The target is a bacterial antibiotic biosynthesis monooxygenase, or possibly one domain of it.

Target sequence: MGIARQYVLKAAPGRGDELATALRALADRVRAVPGCEGVEILGDLADEHRFVLLERWASMEAHKRSADLLPKDSFAEVMSILGAKPEAANLTPLHSS

Starting antibody Fv, with heavy (HC) and light (LC) chains each numbered sequentially: VH: QVQLVQSGGGVVQPGRSLKLSCLASGYTFTKYDMNWVKQRPGRGLEWIGRIDVGNGDTHYNQDFKDRFTISRDKSKNTLYLQMNSLRPEDTAVYYCAREDRVKLGDWGQGTLVTVSS VL: DIQMTQSPSTLSASVGDRVTITCKASENIFNFVSWYQQKPGKAPKLLIYGASTLQTGVPSRFSGSGSGTDFTLTISSLQPDDFATYYCGQNFFESGTFGQGTKVEVK

A model of the two together, with the target as the first chain:
Amino acid sequence: MGIARQYVLKAAPGRGDELATALRALADRVRAVPGCEGVEILGDLADEHRFVLLERWASMEAHKRSADLLPKDSFAEVMSILGAKPEAANLTPLHSS
Amino acid sequence: QVQLVQSGGGVVQPGRSLKLSCLASGYTFTKYDMNWVKQRPGRGLEWIGRIDVGNGDTHYNQDFKDRFTISRDKSKNTLYLQMNSLRPEDTAVYYCAREDRVKLGDWGQGTLVTVSS
Amino acid sequence: DIQMTQSPSTLSASVGDRVTITCKASENIFNFVSWYQQKPGKAPKLLIYGASTLQTGVPSRFSGSGSGTDFTLTISSLQPDDFATYYCGQNFFESGTFGQGTKVEVK
Repeated sequence: MGIARQYVLKAAPGRGDELATALRALADRVRAVPGCEGVEILGDLADEHRFVLLERWASMEAHKRSADLLPKDSFAEVMSILGAKPEAANLTPLHSS
Repeated sequence: QVQLVQSGGGVVQPGRSLKLSCLASGYTFTKYDMNWVKQRPGRGLEWIGRIDVGNGDTHYNQDFKDRFTISRDKSKNTLYLQMNSLRPEDTAVYYCAREDRVKLGDWGQGTLVTVSS
Repeated sequence: DIQMTQSPSTLSASVGDRVTITCKASENIFNFVSWYQQKPGKAPKLLIYGASTLQTGVPSRFSGSGSGTDFTLTISSLQPDDFATYYCGQNFFESGTFGQGTKVEVK
């Protein structure tokens, strides 16, 4: 069953553009992983430092396997730019239009 | 050098309250998150919660959020844990720890709280 | 919340042994695991962070590896000072968590 993986990420002050660039690079790497069906990066219109990374996976197992298929330091650049801890959630798609 | 000196423990009866203190020195107090960690006798480490010392925002383990409150006094470089409605299972050593991003690198010496009738 | 499951819970070993402790996270935490050592009556001491980075002052016989969900702490040649309880932990997400601990004791 397909799932979505959501991250909420906040850049350190003044580093929003840097985070956006790092997230695009991460998204390209994640999109190449078997079982990844798409990756979106959304910026918060009210807060230039806040971003949502949304990943679509064919299954929870595919998402869990991605840890073995991505370089060990794949998230390190993103973490170095953050001003707050990321939030994460596993979501079930209920409707798409 | 970072020092975290804890105080405020003791023996209390069930249903009472207790406030623990953690005095920080050797660094800029407002620049790091501070955490509280519980350890029951002979048991593992249990994360209670965290405070952003600068802005005061808190995050709690769900098991503690209704009875425990984390606060700080920036002018005194002191972190607090207010524990209410204490139960026998709250008998434990309580640690404060300074967080540097994703690691807990500096720990206080621990404070024993005993909840006993 | 992320669960951290350590294995084994207790390990009997002799001085000189190679000791391996594993930690499995219920979700991908990339490389953001830390390892702590605790001796009776003492506060935990950070050994390793970022899965493999040795904290300053920690002996080089300690090493860490892994990424994603599976992580390992290795002591290459156990010393008398290394009999202790070891914890993995993560503070990557807003709610921090620890493994249940692994006690390394004299065989």

All structures and outcomes here are computed predictions, with no measured affinity behind them.

Q: Round 1 changes HC glutamate 99 to arginine. In CDR-H3, Glu99 forms a salt bridge with Lys85, on a loop of the target. How does the variant compare with the starting design, our first reference?

A: The result is a predicted loss, so the reference stands. The variant cannot be placed on the target with confidence. Reversing the charge probably trades attraction to the lysine for repulsion.

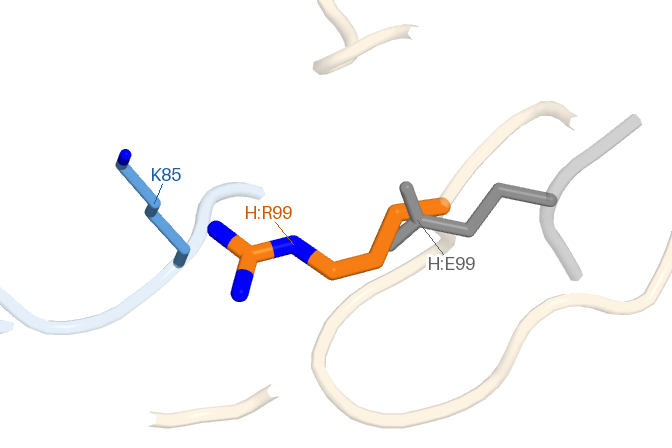
HC glutamate 99 to arginine beside target Lys85, with the old side chain in gray, the new one in orange and the target in blue. These views use one predicted model apiece and draw its polar contacts as dashes; a bond that most other predictions lack is treated as absent in the text.

Q: LC Glu27, in CDR-L1, makes a salt bridge with Arg5 on a target strand. What follows in round 2 from changing glutamate 27 to lysine?

A: A predicted loss follows, and Glu27 stays. No reliable binding arrangement emerges, plausibly because a positive side chain now faces the positive arginine.

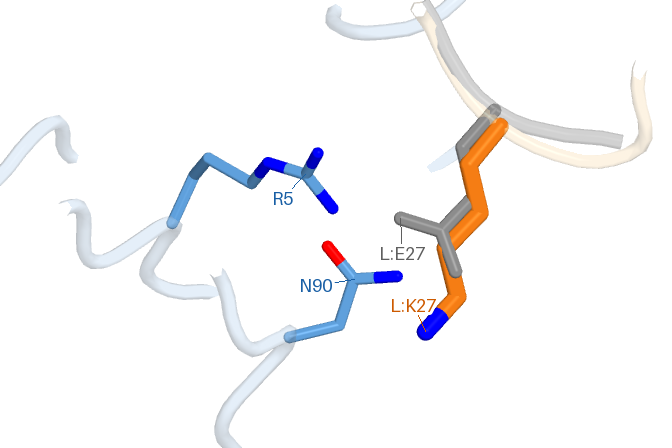
LC glutamate 27 to lysine, laid onto the reference pose, with target Arg5 and Asn90.

Q: Round 3 changes HC valine 102 to tyrosine, in CDR-H3. The valine only grazes target Met79, in a helix, and Lys85. What does the larger side chain do?

A: It brings a predicted gain and gives a new reference. Yet the tyrosine also only grazes those residues, while HC Arg101 loses its backbone hydrogen bond to target Lys85 and LC Ser67 leaves target Lys72. The contacts do not explain the gain.

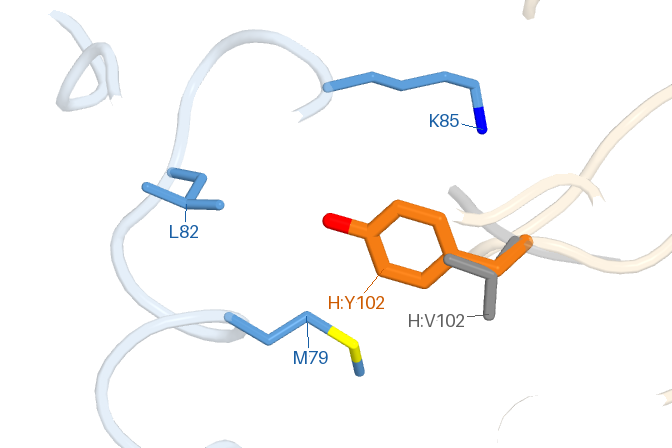
HC valine 102 to tyrosine, with target Met79, Leu82 and Lys85.

Q: In CDR-L3, LC Glu94 rests against target Glu87, putting like charges together. How does round 4, glutamate 94 to glutamine, fare?

A: The prediction is essentially unchanged, and the reference keeps its glutamate. Gln94 still lies against target Glu87, now without the repulsion, which suggests that this charge pairing costs little.

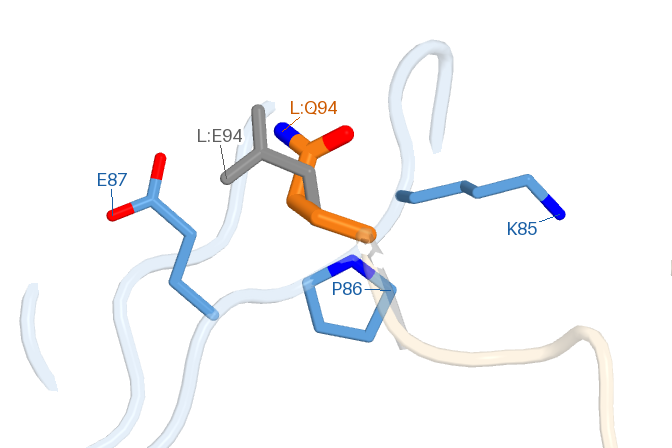
LC glutamate 94 to glutamine, with target Lys85, Pro86 and Glu87.

Q: Round 5 changes HC glutamate 99 to lysine, at the salt bridge to target Lys85. What is the effect?

A: The predicted loss is large, and the change is dropped. The placement on the target becomes uncertain. With both arginine and lysine unfavorable here, the likely lesson is that target Lys85 needs an opposite charge as its partner.

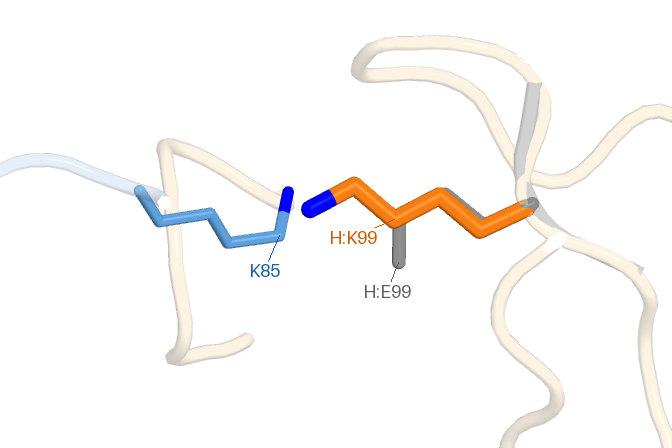
HC glutamate 99 to lysine, overlaid on the reference pose, beside target Lys85.

Q: LC Phe93, in CDR-L3, lies against target Pro86, Glu87 and Ala88, where a loop runs into a strand. What comes of round 6, phenylalanine 93 to tyrosine?

A: Neither gain nor loss is predicted, so Phe93 remains. The tyrosine keeps contact with target Pro86 and Ala88 and hydrogen-bonds to Arg5. It no longer rests on target Glu87, however, and LC Glu27 stops packing against Arg5, so the effects may cancel.

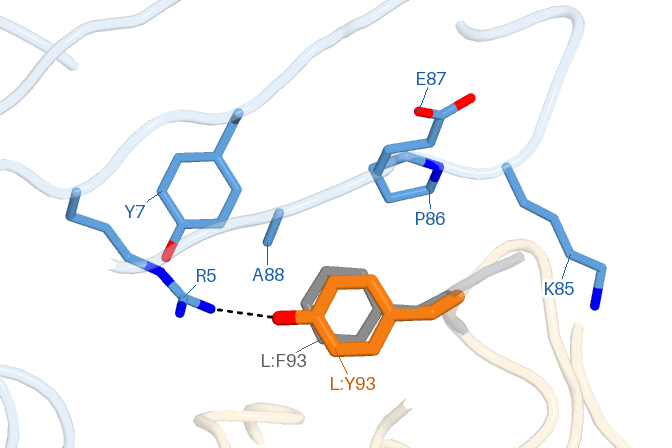
LC phenylalanine 93 to tyrosine, with target Arg5, Tyr7 and Lys85 through Ala88.

Q: Round 7 combines HC tyrosine 102 to glycine with LC phenylalanine 30 to tyrosine, asparagine 91 to glutamine and phenylalanine 92 to leucine. HC Tyr102 brushes target Met79 and Lys85, and LC Phe30, in CDR-L1, sits on target Phe75. In CDR-L3, Asn91 hydrogen-bonds through its backbone to target Lys85, and Phe92 covers target Met79 and Pro86. How does the set do?

A: Together they give a predicted loss, and none is kept. The complex is too uncertain to read contacts from. Removing the rings at HC 102 and LC 92 may leave nonpolar target surface poorly covered, but no single change can be blamed.

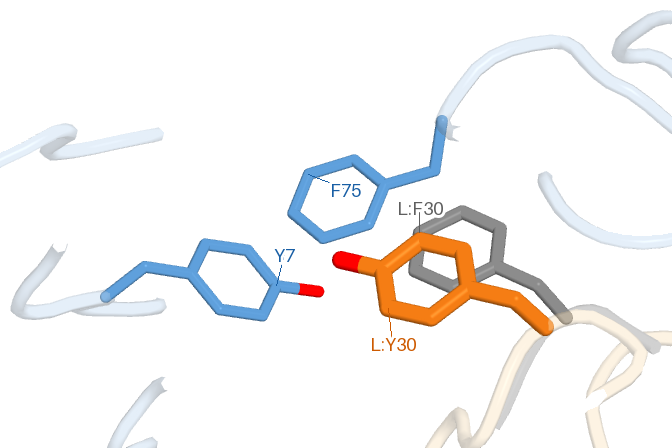
LC phenylalanine 30 to tyrosine, laid onto the reference pose, with target Tyr7 and Phe75.

Q: Round 8 changes HC tyrosine 102 to phenylalanine, along with LC phenylalanine 32 to isoleucine, phenylalanine 92 to aspartate and glutamate 94 to proline. HC Tyr102 lightly touches target Met79 and Lys85. LC Phe32, in CDR-L1, contacts target Met79, LC Phe92 contacts Met79 and Pro86, and LC Glu94 adjoins Glu87. What happens?

A: A large predicted loss leaves the reference in place. No dependable pose is found. A charged aspartate against nonpolar methionine and proline is a plausible cause, though the other changes may contribute.

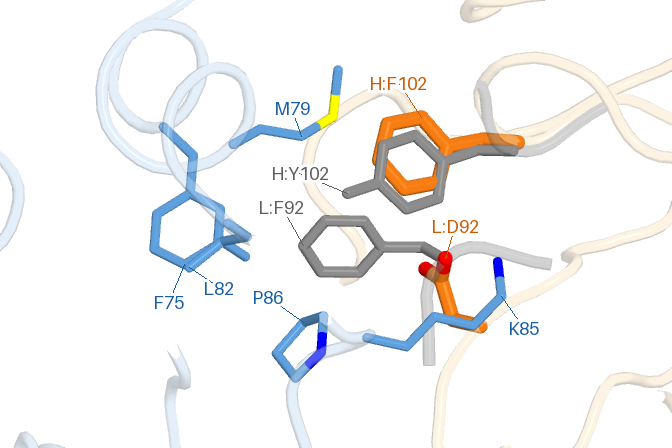
HC tyrosine 102 to phenylalanine and LC phenylalanine 92 to aspartate, overlaid on the reference pose, with target Phe75, Met79, Leu82, Lys85 and Pro86.

Q: Round 9 changes HC lysine 31 to aspartate (CDR-H1), HC valine 53 to proline (CDR-H2), LC valine 33 to leucine (CDR-L1) and LC glutamine 55 to histidine (CDR-L2). None of the old residues touches the target consistently. What is the outcome?

A: The variant is predicted to be about level with the reference and is not adopted. The new residues make no lasting contact either, which probably explains why the set matters so little.

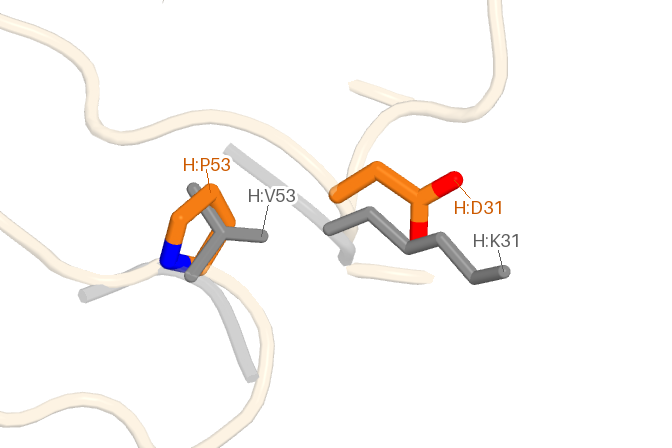
HC lysine 31 to aspartate and valine 53 to proline, with no target residue near enough to draw.

Q: Round 10 joins HC tyrosine 102 to leucine with LC isoleucine 29 to leucine, phenylalanine 30 to tyrosine and phenylalanine 93 to tyrosine. HC Tyr102 skims target Met79 and Lys85, and LC Ile29, in CDR-L1, has no regular contact. LC Phe30 meets target Phe75, and LC Phe93 spans target Pro86 to Ala88. Where does this leave the design?

A: It shows a predicted loss, so the set is discarded. Its position on the target is unresolved. LC Tyr93 was neutral alone, which points toward the other changes or their combination.

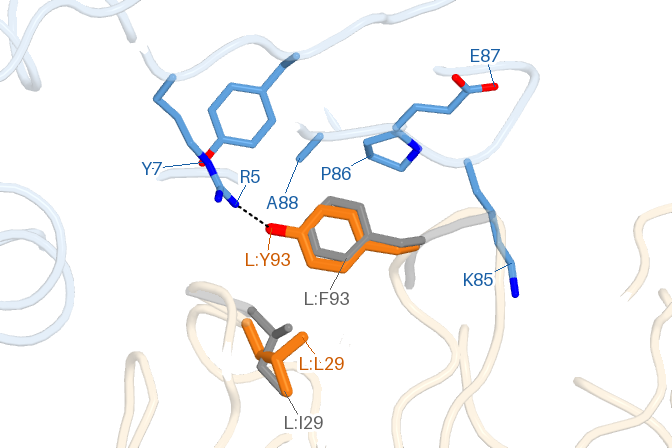
LC phenylalanine 93 to tyrosine and isoleucine 29 to leucine, with target Arg5, Tyr7 and Lys85 through Ala88.

Q: In round 11 the change is LC phenylalanine 93 to histidine, again at the ring lying over target Pro86, Glu87 and Ala88. How does histidine compare?

A: Histidine causes a large predicted loss, and Phe93 is retained. There is no trustworthy pose to inspect. Since tyrosine was tolerated, this patch seems to prefer a six-membered carbon ring to a smaller, more polar imidazole.

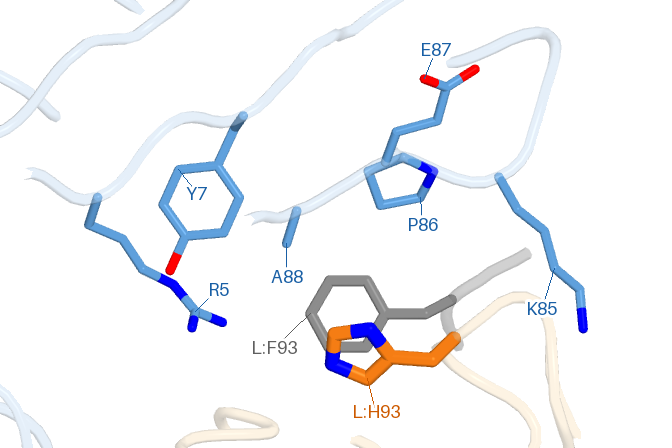
LC phenylalanine 93 to histidine, with target Arg5, Tyr7 and Lys85 through Ala88.

Q: Round 12 changes HC arginine 50 to tyrosine and aspartate 100 to glutamate, plus LC asparagine 91 to glycine and glutamate 94 to glutamine. HC Arg50, in CDR-H2, presses on the like-charged target Lys85, while HC Asp100, in CDR-H3, has no steady contact. The LC Asn91 backbone bonds to target Lys85, and LC Glu94 sits by target Glu87. What results?

A: This is a predicted gain, and all four changes enter the reference. HC Tyr50 lies against target Lys85 without repelling it, HC Glu100 still has no steady contact, and LC Gly91 preserves the backbone bond. LC Gln94 touches target Lys85 and Glu87, hydrogen-bonds to the Lys85 backbone and pairs backbone to backbone with Pro86. Relief of charge repulsion may help, but Gln94 alone was neutral, and no one change can take the credit.

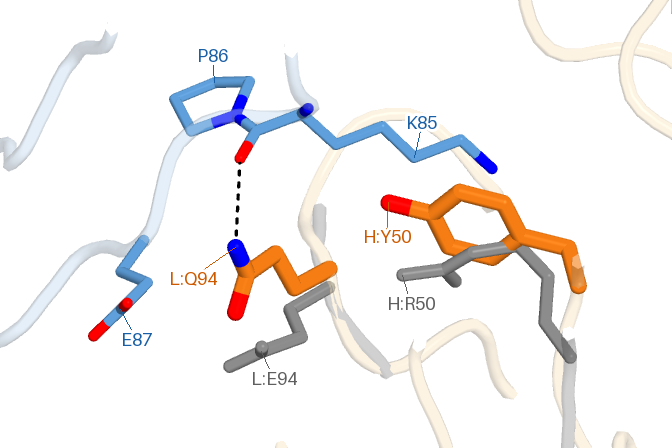
LC glutamate 94 to glutamine and HC arginine 50 to tyrosine, with target Lys85, Pro86 and Glu87.

Q: LC Ser95, in CDR-L3, has no stable contact with the target. What does round 13, serine 95 to proline, do?

A: It yields a large predicted gain and becomes the reference. Pro95 makes no stable contact itself, but the interface shifts. HC Tyr50 gains a hydrogen bond to the target Lys85 backbone, LC Asn28 reaches target Lys64, and LC Phe32 reaches target Phe75. LC Gln94 gives up its contacts with target Lys85 and Glu87. Proline restricts the backbone, so it may hold CDR-L3 in a shape that suits the target.

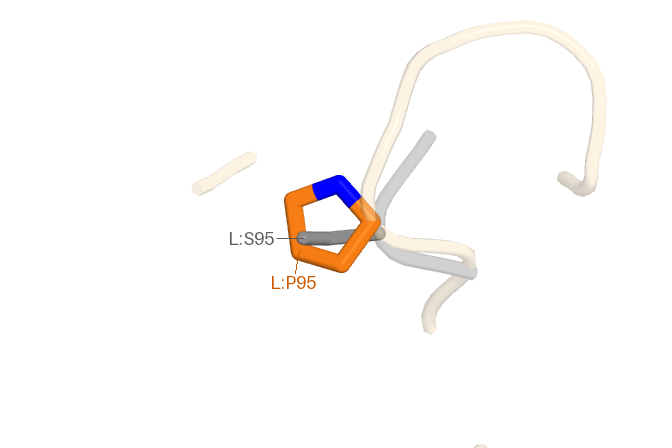
LC serine 95 to proline, with no target residue close enough to show.

Q: In this reference, HC Tyr102 rests on target Met79 and Lys85 and hydrogen-bonds to the Met79 backbone. What is the effect of round 14, tyrosine 102 to leucine?

A: The outcome is a large predicted loss, so the tyrosine stays. Leucine touches both residues but has no hydroxyl for the hydrogen bond. HC Tyr50 also loses its bond to target Lys85, and LC Asn28 its bonds to target Arg5 and His63. New contacts, from LC Glu27 to target Asn90, LC Asn28 to Ala67 and LC Gln94 to Lys85, evidently do not compensate. Tyrosine outperforms both valine and leucine, perhaps by combining a broad ring with a polar tip.

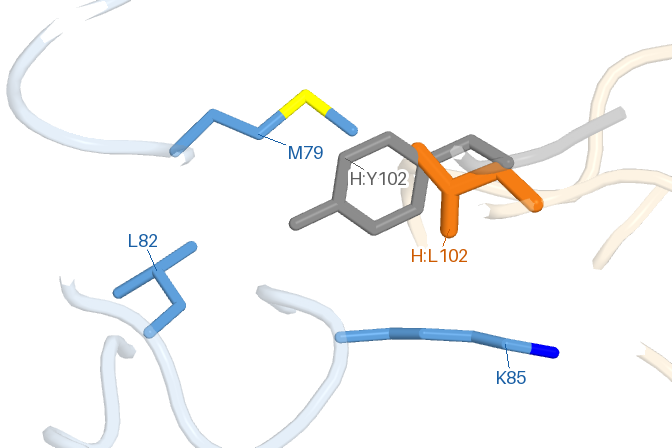
HC tyrosine 102 to leucine, with target Met79, Leu82 and Lys85.

Q: Round 15 changes HC arginine 101 to methionine and tyrosine 102 to methionine, with LC glutamate 27 to glycine and asparagine 28 to phenylalanine. HC Arg101 grazes target Met79, HC Tyr102 holds Met79 and Lys85, and LC Glu27 pairs with target Arg5. LC Asn28, in CDR-L1, hydrogen-bonds to target Arg5, His63 and Ser66 and rests against His63 and Lys64. How does this variant fare?

A: It suffers a large predicted loss and is set aside. No convincing placement emerges. Removing a salt bridge and side-chain hydrogen bonds together is the likely reason, though their shares cannot be separated.

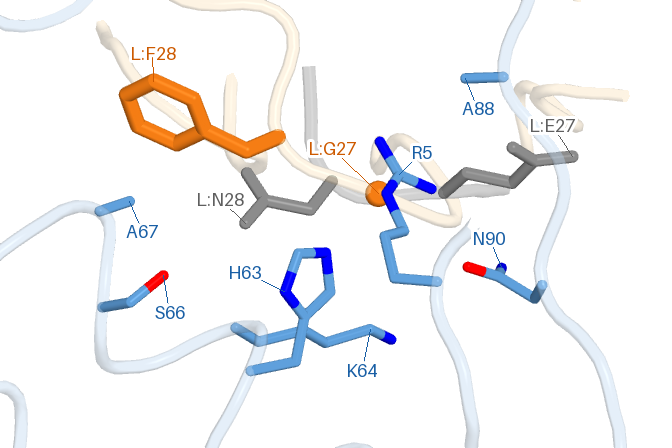
LC asparagine 28 to phenylalanine and glutamate 27 to glycine, laid onto the reference pose, with target Arg5, His63, Lys64, Ser66, Ala67, Ala88 and Asn90.

The best design comes from round 13, with a confidently modelled interface and a large predicted gain over the start. It carries HC Tyr50, Glu100 and Tyr102, and LC Gly91, Gln94 and Pro95.

Final sequence: VH: QVQLVQSGGGVVQPGRSLKLSCLASGYTFTKYDMNWVKQRPGRGLEWIGYIDVGNGDTHYNQDFKDRFTISRDKSKNTLYLQMNSLRPEDTAVYYCAREERYKLGDWGQGTLVTVSS VL: DIQMTQSPSTLSASVGDRVTITCKASENIFNFVSWYQQKPGKAPKLLIYGASTLQTGVPSRFSGSGSGTDFTLTISSLQPDDFATYYCGQGFFQPGTFGQGTKVEVK

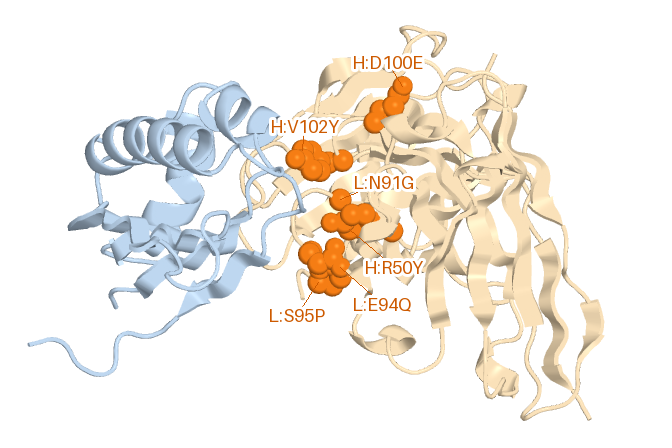
The final complex, with the target in pale blue, the binder in pale orange and side chains that differ from the start as orange spheres.

The predictions favor a binder built around target Lys85, with an acidic side chain at HC 99, tyrosines at HC 50 and 102, and a backbone hydrogen bond from LC 91. The nonpolar target surface of Tyr7, Phe75, Met79, Pro86 and Ala88 is met by phenylalanines at LC 30, 32, 92 and 93, with tyrosine tolerated at 93. Proline at LC 95 is strongly favored, probably for loop shape.

On the polar side, the predictions favor LC Glu27 opposite target Arg5, with LC Asn28 hydrogen-bonding nearby. The LC framework also takes part in the final model, with Thr69 and Asp70 at target Lys64 and Ser67 at target Asp68, though these positions were never varied. The choices to avoid, as predicted, are positive charges at HC 99 or LC 27, histidine at LC 93, and leucine in place of HC Tyr102.